The target is the BMC circularly permuted domain of EutL, a bacterial microcompartment shell protein from Clostridium perfringens.

Target sequence: GFVSANEDDSICYYAQCVSRTGSYLSKTAGIREGEALAYLVAPPLEAMYALDAALKAADVEMCEFFAPPTETNFAGALLTGSQSACKAACDAFAEAVQSVASNPLGF

Starting nanobody, numbered sequentially along the chain: QVQLQESGGGLVQPGGSLRLSCAASGFTSSTLYESWVRQAPGEGREWVSSIRVSGGTTYYADSVKGRFTIARDNVKNTLYLLMDSLKSDDTAVYYCARLARTRRGRYRFYWGQGTQVTVSS

Predicted starting complex, target first:
Amino acid sequence: GFVSANEDDSICYYAQCVSRTGSYLSKTAGIREGEALAYLVAPPLEAMYALDAALKAADVEMCEFFAPPTETNFAGALLTGSQSACKAACDAFAEAVQSVASNPLGF
Amino acid sequence: QVQLQESGGGLVQPGGSLRLSCAASGFTSSTLYESWVRQAPGEGREWVSSIRVSGGTTYYADSVKGRFTIARDNVKNTLYLLMDSLKSDDTAVYYCARLARTRRGRYRFYWGQGTQVTVSS
């Protein structure tokens, strides 16, 4: 589920490593069933920073990019690679969101 | 080699208008998404607006909806932010950002240097 990155819960994110995708998620991402996926969501600013961190930290490819709809304040991506790469991408994403949330003036 | 350069900032009265530009050089044509982000004095950065290059879908923060327009000139490879009905709360450094492929084929976010907008009450 979504995780809070700050005390007042105003910044939440989702970073899930799906080690073996089923039929629905693999079709959505355009990958083969059973391949791994990093499913990443955060508010638009945090997502821009944290996706960049994830892409730098791990050998992953972008399957899909979600631009924010007007009524929700979230953006995100589906990234694919090995199971270990997807886990590293998720970890880097989460750390970057938390970093931005804890030091908004310094980034 | 790869560079984003903002321009068009300045001093303007409340109710005034400005057009910001973001010129891109050294990029391939593989740009997926472009954004404007701003940072007011003593505050964190705030997402303002984005455009998806394919299809041209636009997105706006509630704080600027109806007043700002994001647009792209594909020929000049230039992103614009048209700002109308400016308020003192719009005073900030405005940055452009771009999600684009590197020469090695991976996506990265690239950021510009910023342009100052000051709305004097």
């Amino acid at each position: 589920g979504f995780v809070s990155a700050n005390e007042d819960d105003s910044i939440c994110y989702y970073a899930q490593c799906v080690s073996r995708t089923g039929s629905y998620l693999s079709k959505t991402a355009g990958i083969r069933e059973g391949e791994a996926l990093a499913y990443l969501v955060a508010p638009p600013l945090e997502a821009m920073y944290a996706l960049d961190a994830a892409l730098k930290a791990a050998d992953v490819e972008m399957c899909e990019f979600f631009a924010p709809p007007t009524e929700t304040n979230f953006a995100g991506a589906l990234l694919t690679g090995s199971q270990s790469a997807c886990k590293a991408a998720c970890d880097a994403f989460a750390e970057a969101v938390q970093s931005v949330a804890s030091n908004p003036l310094g980034f | 080699q790869v560079q984003l350069q903002e321009s068009g900032g300045g001093l303007v009265q409340p109710g005034g208008s400005l057009r910001l530009s973001c010129a891109a050089s050294g990029f391939t044509s593989s740009t997926l998404y472009e954004s404007w982000v701003r940072q007011a004095p003593g505050e964190g950065r705030e997402w303002v607006s984005s455009i998806r290059v394919s299809g041209g879908t636009t997105y706006y923060a509630d704080s600027v909806k109806g007043r700002f327009t994001i647009a792209r000139d594909n020929v000049k490879n230039t992103l614009y932010l048209l700002m109308d009905s400016l308020k003192s709360d719009d005073t900030a450094v405005y940055y452009c950002a771009r999600l684009a492929r590197t020469r090695r084929g991976r996506y990265r976010f690239y950021w510009g240097q910023g342009t100052q907008v000051t709305v004097s009450s």

All structures here are computed rather than measured, so every effect on binding is a prediction.

Round 1 makes four swaps in the binder, R52->V, L99->M, Y107->V and F109->Y, and the result is a large predicted loss. V52 gives up a hydrogen bond to the backbone of target F65. Y109 no longer touches that residue and loses its backbone hydrogen bond to target D52. M99 and V107 keep their hydrophobic partners, so weaker engagement of target F65 may matter, but no swap can be singled out.

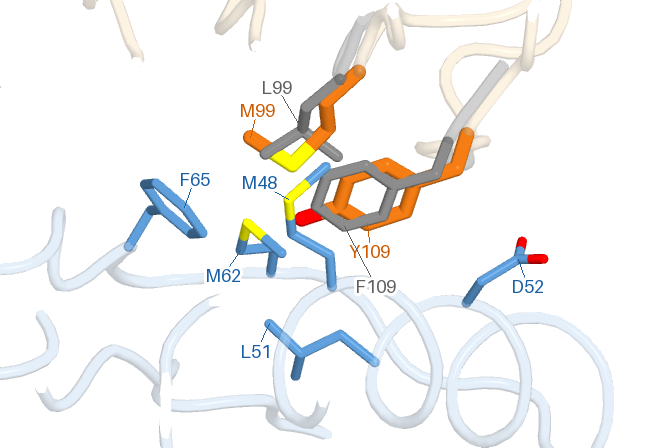
F109->Y and L99->M beside target M48, L51, D52, M62 and F65, with old side chains gray, new ones orange and target residues blue. Each close-up shows one of several predicted models, with close polar atoms joined by dashes; the text counts only contacts that most of the models share.

Round 2 pairs T57->G in CDR2 with R104->K in CDR3 and gives a better predicted binder, so both are carried forward. Neither position touches the target steadily, before or after. Elsewhere, binder R52 now lies against target A67 and binder R108 against target L55, suggesting an indirect effect on how the loops sit.

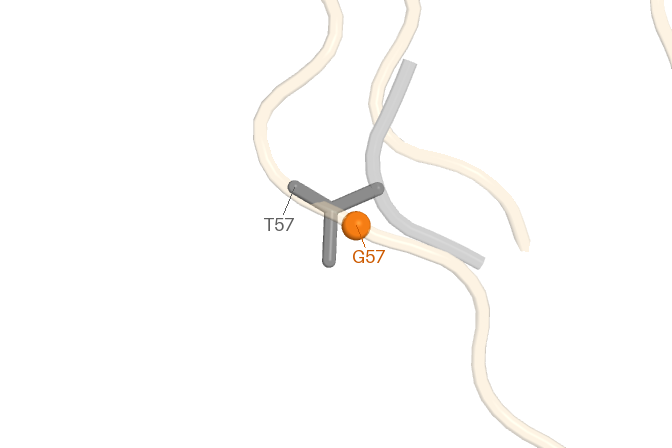
T57->G, with no target residue close enough to draw.

Round 3 tries S54->R in CDR2, which is about even with the best design so far and is not kept. Like the serine, the arginine finds no steady partner on the target.

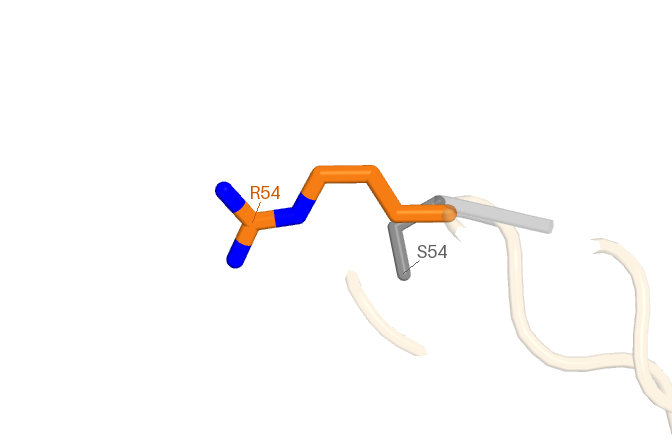
S54->R, with no target residue near enough to show.

Round 4 brings R106->I and Y107->E into CDR3 and is strongly disfavored by the calculation. Binder R106 forms a salt bridge with target D59 and a hydrogen bond to the backbone of target V60, and isoleucine supplies neither. E107 still touches target M62 and adds a hydrogen bond to its backbone. Together the swaps make the loop more negative near target D59 and E61, a plausible source of the penalty.

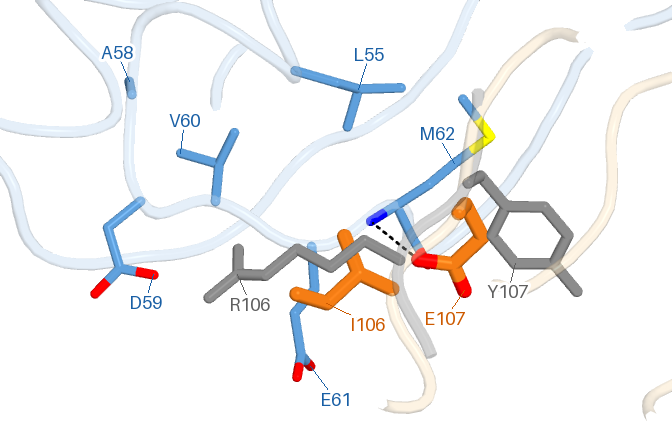
R106->I and Y107->E near target L55, D59, V60, E61 and M62.

Round 5, with S35->I and L99->W, is far inferior by the score. Before the swaps, binder S35 rests on target M48, and binder L99 on target M62 and F65. Afterward the binder cannot be placed reliably. Both replacements are larger and may crowd this hydrophobic patch, but there are no trustworthy contacts to confirm it.

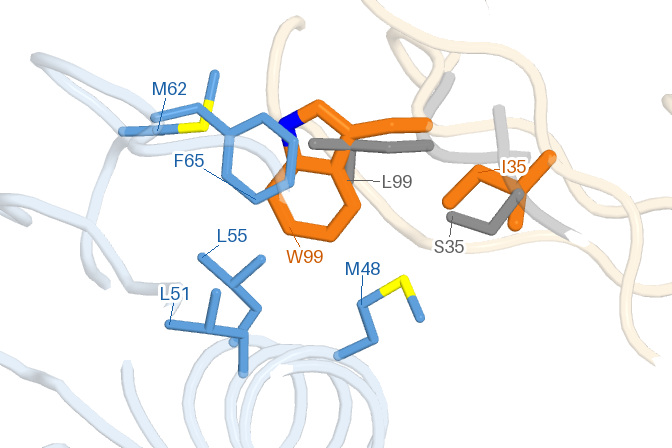
S35->I and L99->W with target M48, L51, L55, M62 and F65.

Round 6 combines Y33->L with S54->R and yields a much poorer predicted binder. In CDR1, Y33 spans target F65, A67 and P68, whereas leucine misses A67. The hydrogen bond from binder R52 to the target F65 backbone also disappears, and R54 again has no steady partner. Since S54->R alone is neutral, losing the broad aromatic ring is the likelier cause.

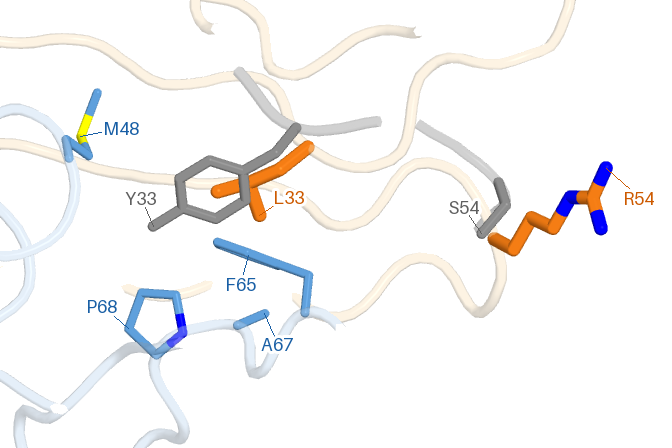
Y33->L and S54->R with target M48, F65, A67 and P68.

Round 7 tests R52->D alone, and the swap is expected to hurt. Aspartate cannot donate arginine's hydrogen bond to the target F65 backbone and only grazes that residue. Binder Y33 and W47 also lose touch with target P68. A new salt bridge between binder R101 and target E61 apparently does not compensate.

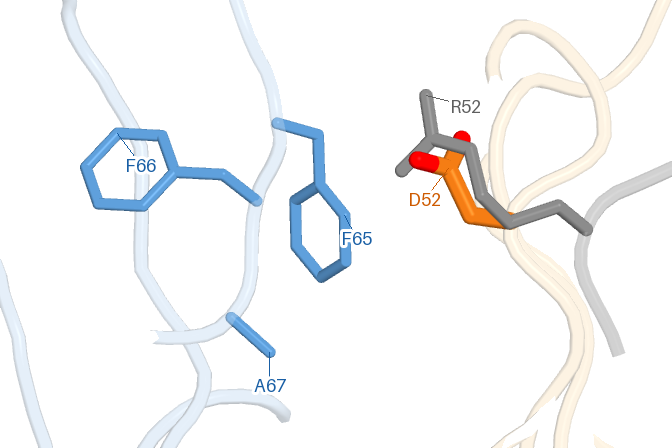
R52->D beside target F65, F66 and A67.

Round 8 makes the CDR3 swap Y107->W, a predicted gain that is carried forward. Tryptophan keeps the contact with target M62 and extends to target L55, which binder R108 lets go. The larger ring probably covers these nonpolar side chains more fully. Elsewhere, binder L32 picks up target F65 and binder Y59 picks up target P69.

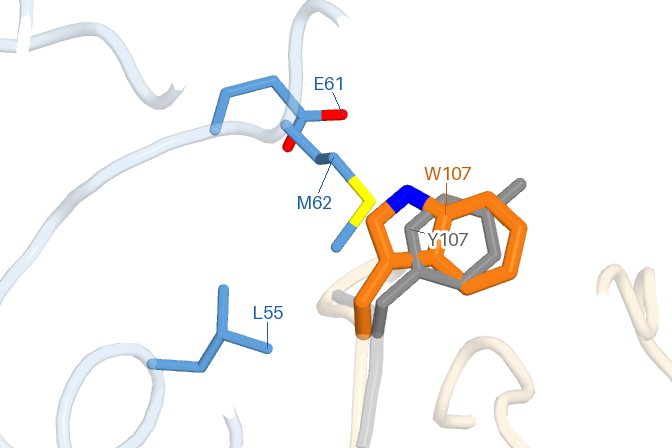
Y107->W beside target L55, E61 and M62.

Round 9 introduces Y33->F and F109->N, for a large predicted loss. In the best design so far, binder Y33 covers target F65 and A67, while binder F109 sits on target M48, L51 and D52 in a helix. The variant has no dependable modeled placement. A small polar asparagine seems ill suited to that largely hydrophobic site, though the missing hydroxyl at position 33 could contribute.

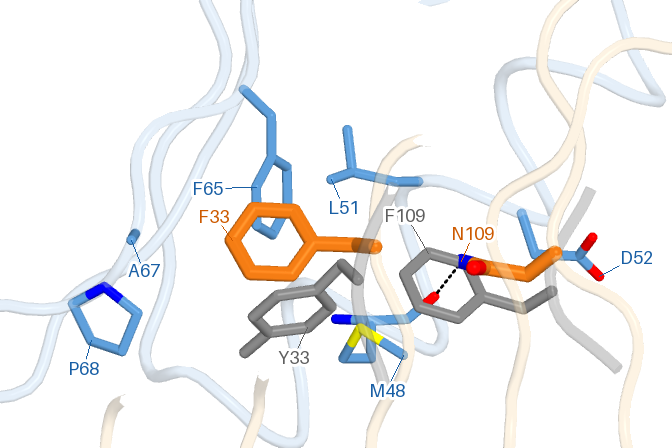
Y33->F and F109->N with target M48, L51, D52, F65, A67 and P68.

Round 10 joins R52->D with S54->R, leaves the prediction essentially unchanged, and is not kept. Binder D52 loses the hydrogen bond to target F65 and merely brushes target A67, but R54 now forms a salt bridge with target E64. This may offset the cost seen in round 7, although the comparison is imperfect because W107 is now present.

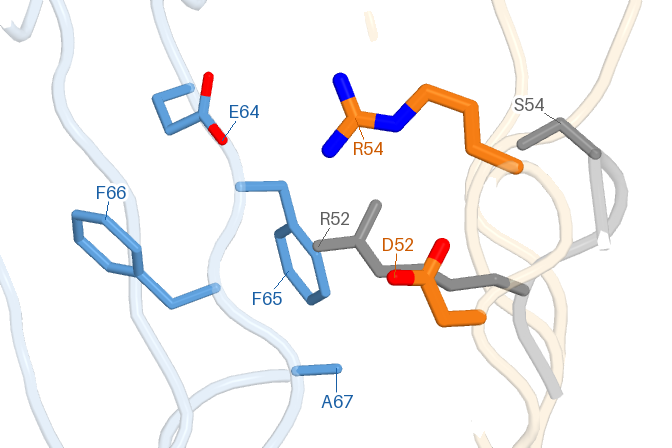
R52->D and S54->R beside target E64, F65, F66 and A67.

Round 11 tries Y33->R and R108->N, which together are expected to hurt greatly. The original side chains meet target F65 and A67 from position 33 and target K56 from position 108. The new complex is too uncertain to read. A charge in place of a ring on a nonpolar surface is a reasonable suspect, but the two swaps cannot be separated.

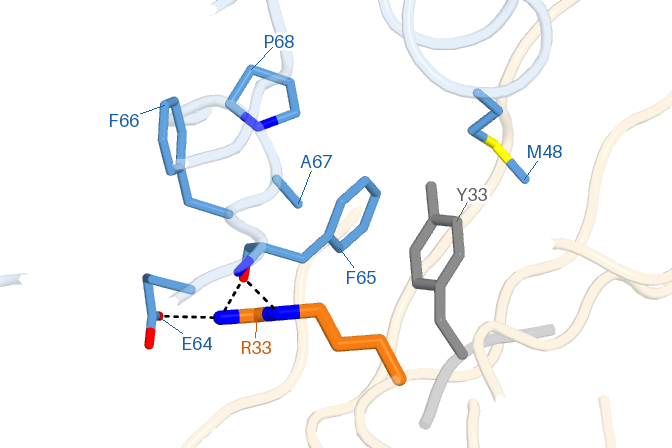
Y33->R near target M48, E64, F65, A67 and P68.

Round 12 makes Y59->I, which is about level by the score and is not adopted. Isoleucine retains target P68 and P69 but loses A67. Nearby hydrogen bonds rearrange: binder Y33 gains one to the target P68 backbone, and binder R52 switches from the backbone of target F65 to that of A67. The prolines seem to accept an aliphatic partner as well as an aromatic one.

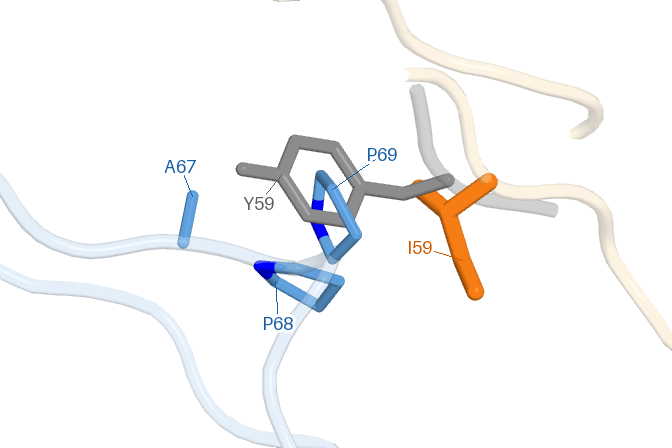
Y59->I beside target A67, P68 and P69.

Round 13 shortens a CDR1 side chain with L32->V and produces a poorer predicted binder. Leucine reaches target F65, while valine makes no steady contact, presumably for lack of length. Other contacts shift too: binder R106 loses its salt bridge with target D59, while binder R52 gains one with target E64.

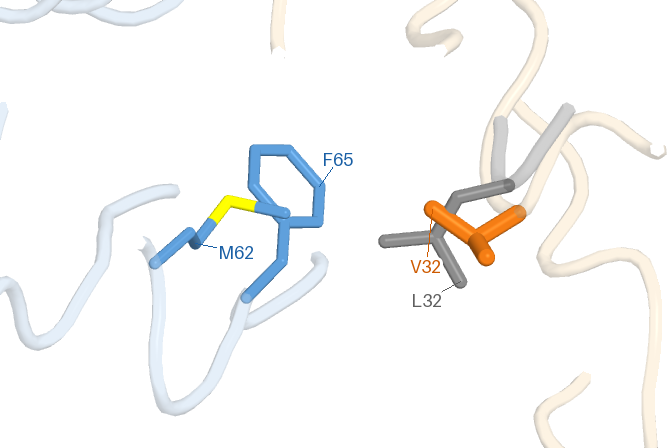
L32->V near target M62 and F65.

Round 14 couples Y59->V with F109->I and is disfavored by the calculation. V59 holds target P68 and P69 but not A67. I109 keeps target M48 and D52, including the backbone hydrogen bond, yet falls short of target L51. Since a similar swap at position 59 is tolerated in round 12, the lost phenyl ring is the likelier cause, though it is not tested alone.

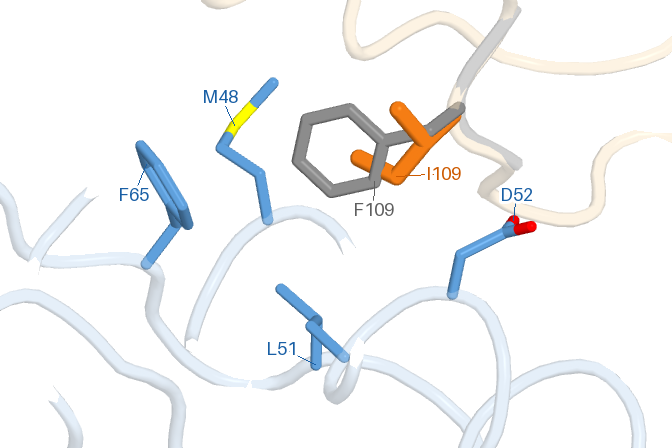
F109->I beside target M48, L51, D52 and F65.

Round 15 applies R52->D, S54->R, G55->D and R101->K, and the design is superior by the score, so all four are kept. Binder D52 rests against target A67. R54 forms a salt bridge with target E64 and takes over the hydrogen bond to the target F65 backbone from position 52. Only G55->D and R101->K distinguish this design from round 10. Neither position touches the target steadily before or after, so one or both probably act indirectly, perhaps by positioning R54.

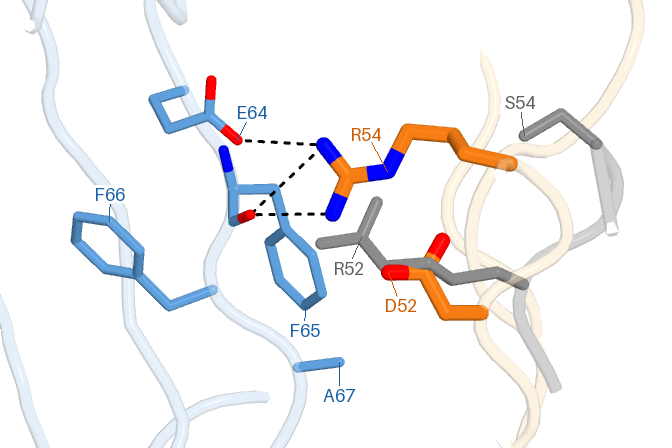
R52->D and S54->R with target E64, F65, F66 and A67.

The round 15 design is the best overall, a far better predicted binder than the start, with a confidently modeled interface. It carries R52->D, S54->R, G55->D, T57->G, R101->K, R104->K and Y107->W.

Final sequence: QVQLQESGGGLVQPGGSLRLSCAASGFTSSTLYESWVRQAPGEGREWVSSIDVRDGGTYYADSVKGRFTIARDNVKNTLYLLMDSLKSDDTAVYYCARLAKTRKGRWRFYWGQGTQVTVSS

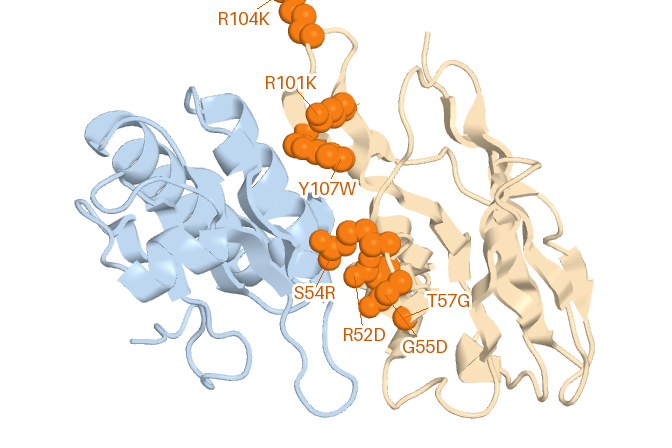
The whole final complex, with the target pale blue, the binder pale orange and side chains that differ from the start as orange spheres.

The predictions favor a binder that covers the target's hydrophobic surface around M48, L51, M62 and F65. That means aromatic rings at binder positions 33 and 109, tryptophan at 107 and a leucine's reach at 32, with S35 and L99 retained. Binder framework residues V37, R45, W47 and W111 extend the interface over target P44, L45, M48 and Y49, though no swap tests them. Binder position 59 can meet target P68 and P69 with either tyrosine or isoleucine.

Around that core, the predictions favor arginines facing acidic residues: binder R106 at target D59, and binder R54, in the company of the other round 15 swaps, at target E64. They also favor a CDR2 hydrogen bond donor for the target backbone near F65. They argue against removing binder R52 without a replacement, making positions 106 and 107 more negative, enlarging 35 and 99 together, or trading the rings at 33 and 109 for aliphatic or polar side chains.